A tyrosine on a strand, with aliphatic residues on one side and a largely acidic stretch on the other, marks this site on a TIGR01459 family HAD-type hydrolase from Hyphomicrobiales. The binder is a 76-residue minibinder. All structures are computed, and every verdict on binding comes from a prediction of the interface rather than a measurement.

Target sequence: MTQAAGGVPEIAGLHELVGRYDAILCDVWGVLIDGKKRFPAAAEALKDFREQGGRVVLVTNASRPDAEVRRQLLDLGLPQHAFDDLVSAGELTLLDMISRKGQSCYHLGPPRDNGLFEEAERRLGVPLRKVGPEEADYVVCTGLFEERDEIPQDYDDQLAALKARDLTMLCANPDIIVAIGEDVVYCAGALAERYAAMGGKVLMFGKPHAPIYAAARERLARLNGGAPVPDARIVAVGDGALTDLAGAGRAGLDCVFITDGVHGDELRPGGDGVDSAALARLIQVAGTRPVALARAIFW

Starting binder: SVFKKIIRFLKSLGPPDLEVFLDLFERFYNNDDDDDDDDRRRRSDVLQELIKKLSASDDIEAYRLAQFIRLYLRRR

In silico complex, binder last:
Amino acid sequence: MTQAAGGVPEIAGLHELVGRYDAILCDVWGVLIDGKKRFPAAAEALKDFREQGGRVVLVTNASRPDAEVRRQLLDLGLPQHAFDDLVSAGELTLLDMISRKGQSCYHLGPPRDNGLFEEAERRLGVPLRKVGPEEADYVVCTGLFEERDEIPQDYDDQLAALKARDLTMLCANPDIIVAIGEDVVYCAGALAERYAAMGGKVLMFGKPHAPIYAAARERLARLNGGAPVPDARIVAVGDGALTDLAGAGRAGLDCVFITDGVHGDELRPGGDGVDSAALARLIQVAGTRPVALARAIFW
Amino acid sequence: SVFKKIIRFLKSLGPPDLEVFLDLFERFYNNDDDDDDDDRRRRSDVLQELIKKLSASDDIEAYRLAQFIRLYLRRR
């Protein structure tokens, strides 16, 4: 029985998209890989879509360059046959940093994110000028310094000081929160959101923001012999209301919303049917309706 | 700790109708006798009620705290 709230049909698998769409923009974390566990049925379903002539571009908010994300996914066991290409928020952030050659930057974030700056230096062939916040021309935000102990409000004074200098903040990861074991921590997106709310200039390179969808369309065009894939023939697939669903809506693309991911407990509290009120709330916060629901990615 | 982050975030929101949750959470955080299954169930029940109140708000920060708590409860 189809869920009556919102009138959003549920599909059994990606085979139902064949003939309607030529390309899938597919999320990674939570739908293809969940921590250490990968979803082999999802990878095979993407392969099957490609065997029907479809294209698959992975779209991820990971803060690392495309090549590093690709390497990580292959190392975790995601087969190469599952996708044609990928684009990450980290790659787009990196490209923007490279375009600012000669300027100094302040790294707002922990040392584990130094790899982004090292890759930028490698591509530029010269060192980046990483400096303190009072000397910087722009900010690269990758997260909180002490994420296990801090909340975004701890940064209000620092963010206000950056705002007073009219510094542009590049946000490498627009996610708000992430689980690390039994802990939950705030990410770069939480700081960027606060900076924007106080009037700070923020450039966001991940879902739901326009740049990553422009990059995904460009990747599809290259796969299509240089010719754009029409937006009506592109479908996004993902589990995030404020990322995948909202991003597709803002980009003018249809979305298949995965219900058993990040919102699974909210959407299916009994494990069976979709909670109509929960779905309505997610549609409201996302600002758009999905074209279909699916529990997970299957053929 | 996750409770400490929740308490601090909740205090930053400021609505007076949330004061009962602050008092309850401060008791949970300051009480070292928290390994009891009944205490864990009471904390989870209180967090679920807090989520309901936060989710009824139009405030994006309330929504963000609700999402934080939901993720925490899922990991438990």

Binder helix 1 lies along target residues Arg148 to Asp154. Helix 4 covers the strands bearing that tyrosine, Tyr186, along with Ile177 and Val184. Substitutions always refer to the binder, and residues numbered above 76 belong to the target.

Trial 1 introduces F9E, F68Y and R75V, and ranks better than the start. Binder Glu9 keeps phenylalanine's packing against target Tyr186 and adds a hydrogen bond to it. Tyr68 likewise preserves its ring contacts while bonding to the Val184 backbone. Val75 gives up arginine's bond to Gly181 but still meets Ala179. The new hydrogen bonds plausibly outweigh the losses, and all three substitutions enter the running best.

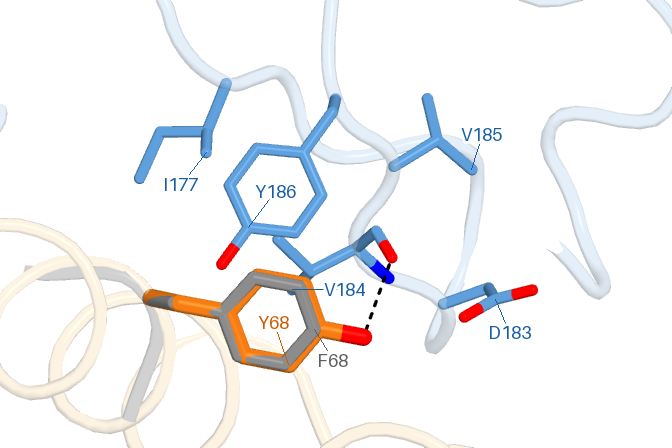
F68Y beside target Val184 and Tyr186, with the old side chain gray, the new one orange and target residues blue. Only one of the repeated predictions is pictured each time, with dashes for its possible hydrogen bonds; a bond that most other predictions lack is treated as absent in the text.

Trial 2, with K5G, S12V and R64Q, ranks far worse and yields no reliable complex. Binder Lys5 had bonded to the Arg148 and Val184 backbones and paired with Asp183, while Arg64 paired with Glu193. Glycine leaves no side chain and may also loosen helix 1.

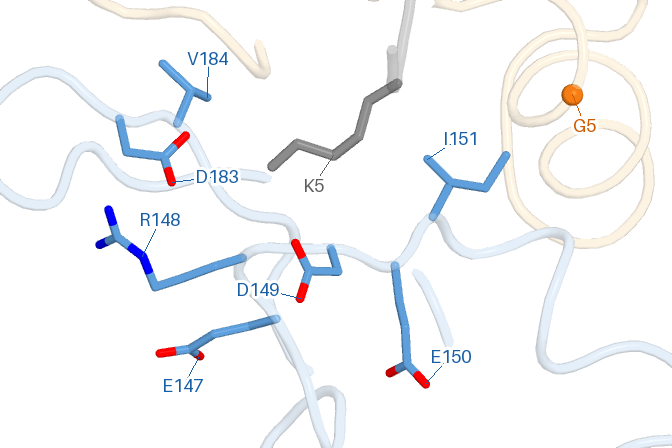
K5G, overlaid on the earlier pose, near target Arg148, Asp183 and Val184.

In trial 3, K5F, S12Q and Q67A are predicted to be strongly deleterious, and the binder's placement becomes uncertain. Binder Ser12 and Gln67 had only grazed the target. A bulky ring at position 5 may fit poorly against the acidic loop.

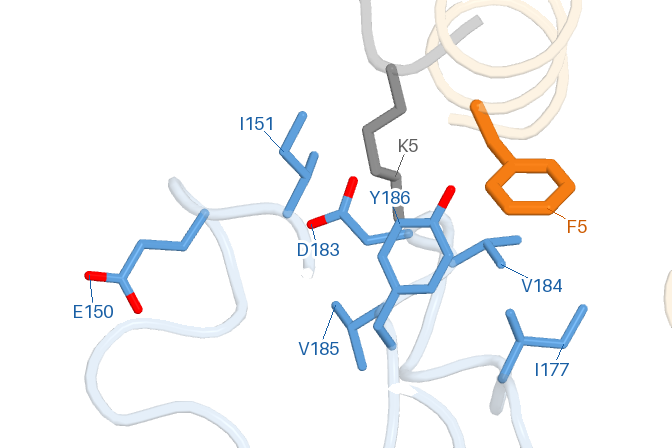
K5F among target Glu150, Ile151, Asp183 and Tyr186.

R8K, S55L and R64H, in trial 4, are together predicted to be neutral and are not retained. Binder Lys8 preserves the salt bridge to target Asp154. His64 stays against Ile176 and replaces the salt bridge to Glu193 with a hydrogen bond, apparently an even exchange. Position 55 makes no lasting contact.

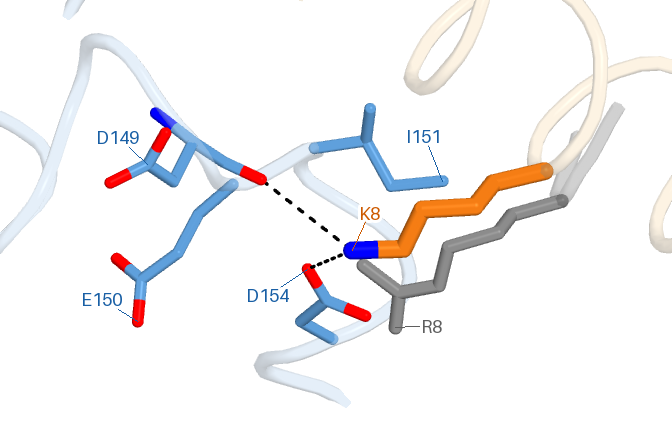
R8K beside target Asp149, Ile151 and Asp154.

Trial 5 combines E9D, Y68W and L71H and ranks far worse, with no dependable binding mode. Binder Leu71 had nestled among target Ile177, Val178, Ala179 and Val184, a greasy patch that probably disfavors polar histidine. The shorter Asp9 may also fail to reach Tyr186.

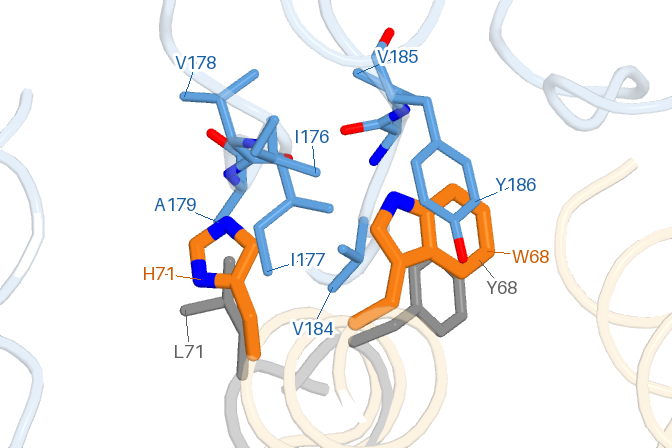
L71H and Y68W, overlaid on the earlier pose, near target Ile177, Val184 and Tyr186.

For trial 6, E9Y, Q67F and Y68S are predicted to be highly deleterious, leaving the complex poorly defined. Serine removes the binder ring that covered target Val184 and Tyr186, and tyrosine displaces the carboxylate that bonded to Tyr186. Either loss could contribute.

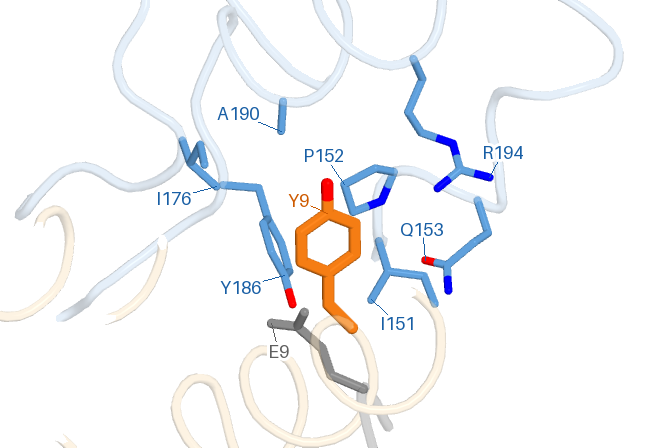
E9Y near target Ile151, Gln153 and Tyr186.

With S55A, Q67A and L71I, trial 7 ranks far worse and finds no convincing placement. Of the binder residues replaced, only Leu71 had substantial target contacts, so its patch may be sensitive to branching as well as polarity. However, Q67A also appeared in trial 3 and remains a suspect.

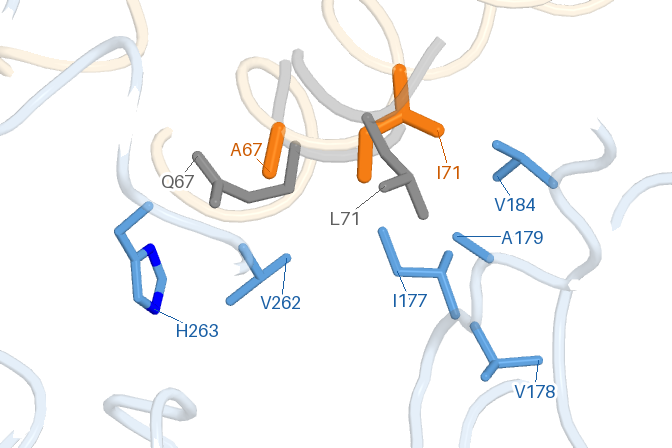
L71I and Q67A near target Ile177, Val184 and His263.

Trial 8 tests S12Q, R64W and Y72F, which rank about level with the running best and are not kept. Binder Trp64 loses the Glu193 salt bridge but spreads over target Ile176, Ile177 and Leu242, perhaps compensating through nonpolar contact. Gln12 rests against Gln153, and Phe72 stays peripheral.

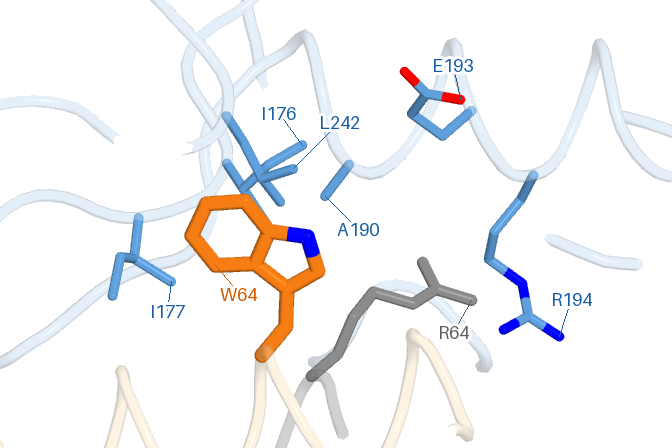
R64W among target Ile176, Ile177, Glu193 and Leu242.

The substitutions of trial 9, R8Y, L65W and L71Y, rank far worse, and no trustworthy complex emerges. Binder Tyr8 cannot reproduce arginine's salt bridge to target Asp154. Tyr71 brings bulk and a hydroxyl to the aliphatic patch, while Trp65 enlarges a residue that only brushed Tyr186.

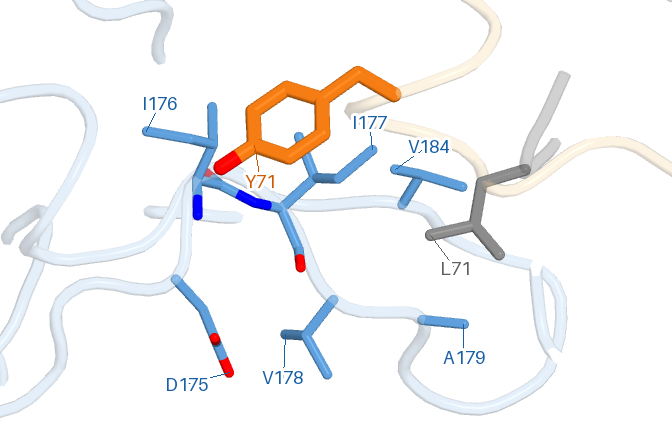
L71Y, overlaid on the earlier pose, near target Ile177, Ala179 and Val184.

In trial 10, V2P, E9S and E61K are predicted to be strongly deleterious. Binder Ser9 loses the hydrogen bond to target Tyr186 and most of the surrounding packing. Lys61 forfeits the salt bridge to Arg194, which would be expected to repel it. Pro2 remains marginal, so the two lost carboxylates are the likelier cause.

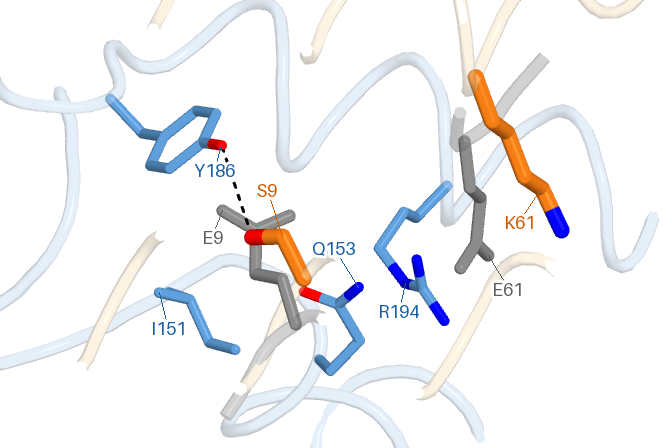
E9S and E61K near target Gln153, Tyr186 and Arg194.

Trial 11 brings E9H, Y63L and R74Q, and ranks worse. Binder His9 hydrogen-bonds to target Gln153 and Tyr186 but lacks glutamate's packing on Ile151 and Tyr186. Leu63 loses a faint contact with Leu242 and Val285, while Gln74 keeps the bond to the Gly261 backbone. With new contacts forming elsewhere, the decline has no clear explanation.

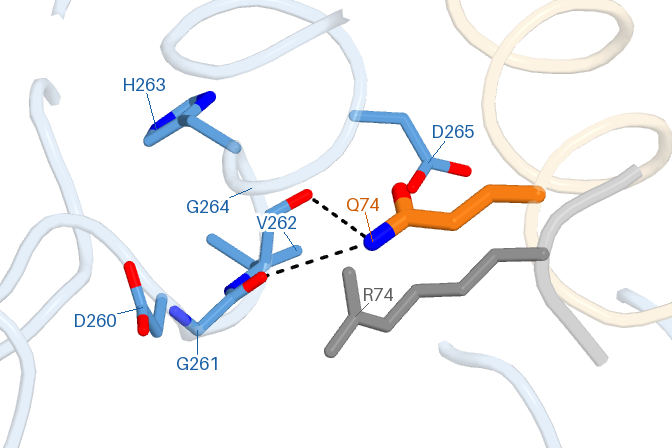
R74Q beside target Gly261 and Asp265.

K5E, S55Y and Y68E make up trial 12, which ranks far worse and has no well-defined docking. Binder Glu5 would place negative charge near target Asp149 and Asp183. Glu68 substitutes a carboxylate for the ring over Val184 and Tyr186, probably another poor match.

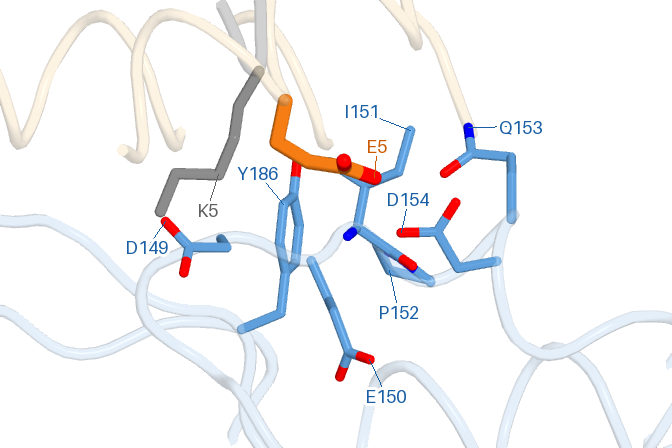
K5E, overlaid on the earlier pose, near target Asp149, Glu150 and Asp154.

In trial 13, S1A, R64L and L71F are predicted to be highly deleterious. Binder Leu64 trades the Glu193 salt bridge for packing on target Pro152 and Ala190, and Ala1 remains marginal. Phe71 touches the same residues as leucine, but Val75 loses Ala179 and Glu182, suggesting that the larger ring shifts this end of helix 4.

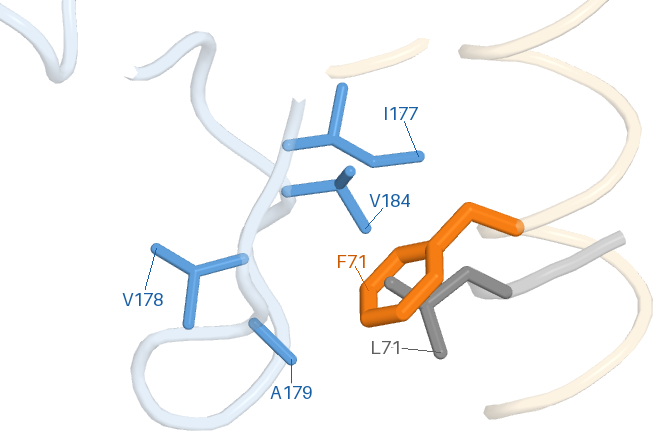
L71F against target Ile177, Val178, Ala179 and Val184.

Trial 14, carrying S1P, Y63E and Y68W, ranks worse. Binder Trp68 keeps the Val184 backbone bond and adds packing on target Ile177, and Glu63 pairs with Arg281. Meanwhile, Lys5 loses Asp183 and Val184, and Val75 leaves Ala179. Local gains may therefore come at the cost of seating both helices.

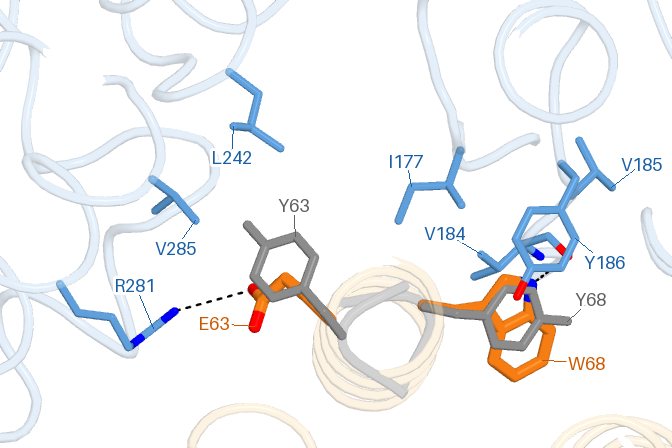
Y68W and Y63E near target Val184, Tyr186 and Arg281.

Trial 15 applies K5V, E61D and R64H, which together are predicted to be beneficial and are carried forward. Binder Asp61 keeps the Arg194 salt bridge and adds a hydrogen bond to target Gln153, as Glu9 now does too. His64 bonds to Glu193, as in the neutral trial 4. Val5 makes only light contact, while neighboring Lys4 pairs with Asp149. Lys5's bonds are thus dispensable here, and the gain may come from the network around Gln153.

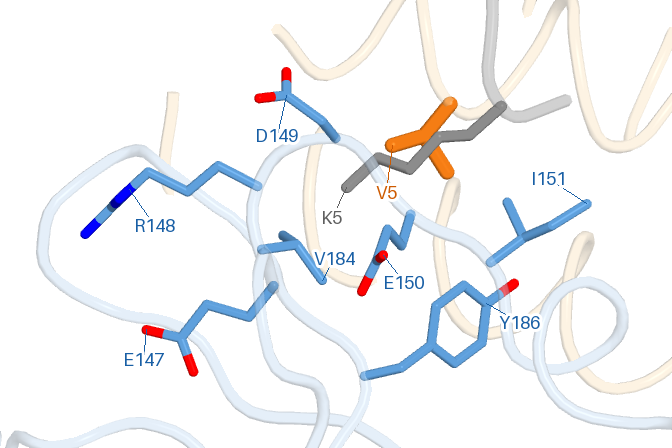
K5V beside target Arg148, Asp149, Ile151 and Tyr186.

The design from trial 15 is the overall best. It carries K5V, F9E, E61D, R64H, F68Y and R75V, ranks far better than the start and has a confidently predicted interface.

Final binder: SVFKVIIRELKSLGPPDLEVFLDLFERFYNNDDDDDDDDRRRRSDVLQELIKKLSASDDIDAYHLAQYIRLYLRVR

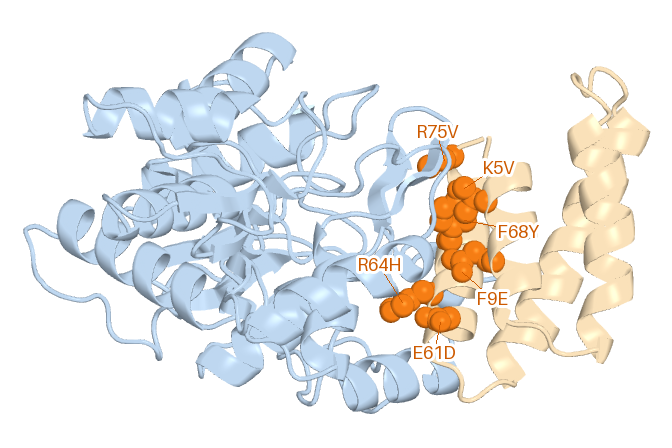
The final complex, with the target pale blue, the binder pale orange and side chains that differ from the start as orange spheres.

Because substitutions were tested in groups, individual preferences remain inferences. The predictions favor a nonpolar core on helix 4, with binder Leu71 on target Ile177 to Ala179 and Val184, Tyr68 over Val184 and Tyr186, and Val75 against Ala179. Around it, they favor acids at binder positions 9 and 61, with glutamate reaching Tyr186, aspartate pairing with Arg194 and both bonding to Gln153. Positive side chains at 4 and 8 complement Asp149 and Asp154, and a hydrogen-bond donor at 74 meets the Gly261 backbone. Position 64 accepts histidine, arginine or tryptophan against Ile176, and position 5 accepts valine or lysine.

The predictions argue against replacing Leu71, even with isoleucine, removing the ring at 68 or placing positive charge at 61. Shortening Glu9, changing Gln67 and putting glycine, phenylalanine or glutamate at position 5 also occur only in designs that rank far worse.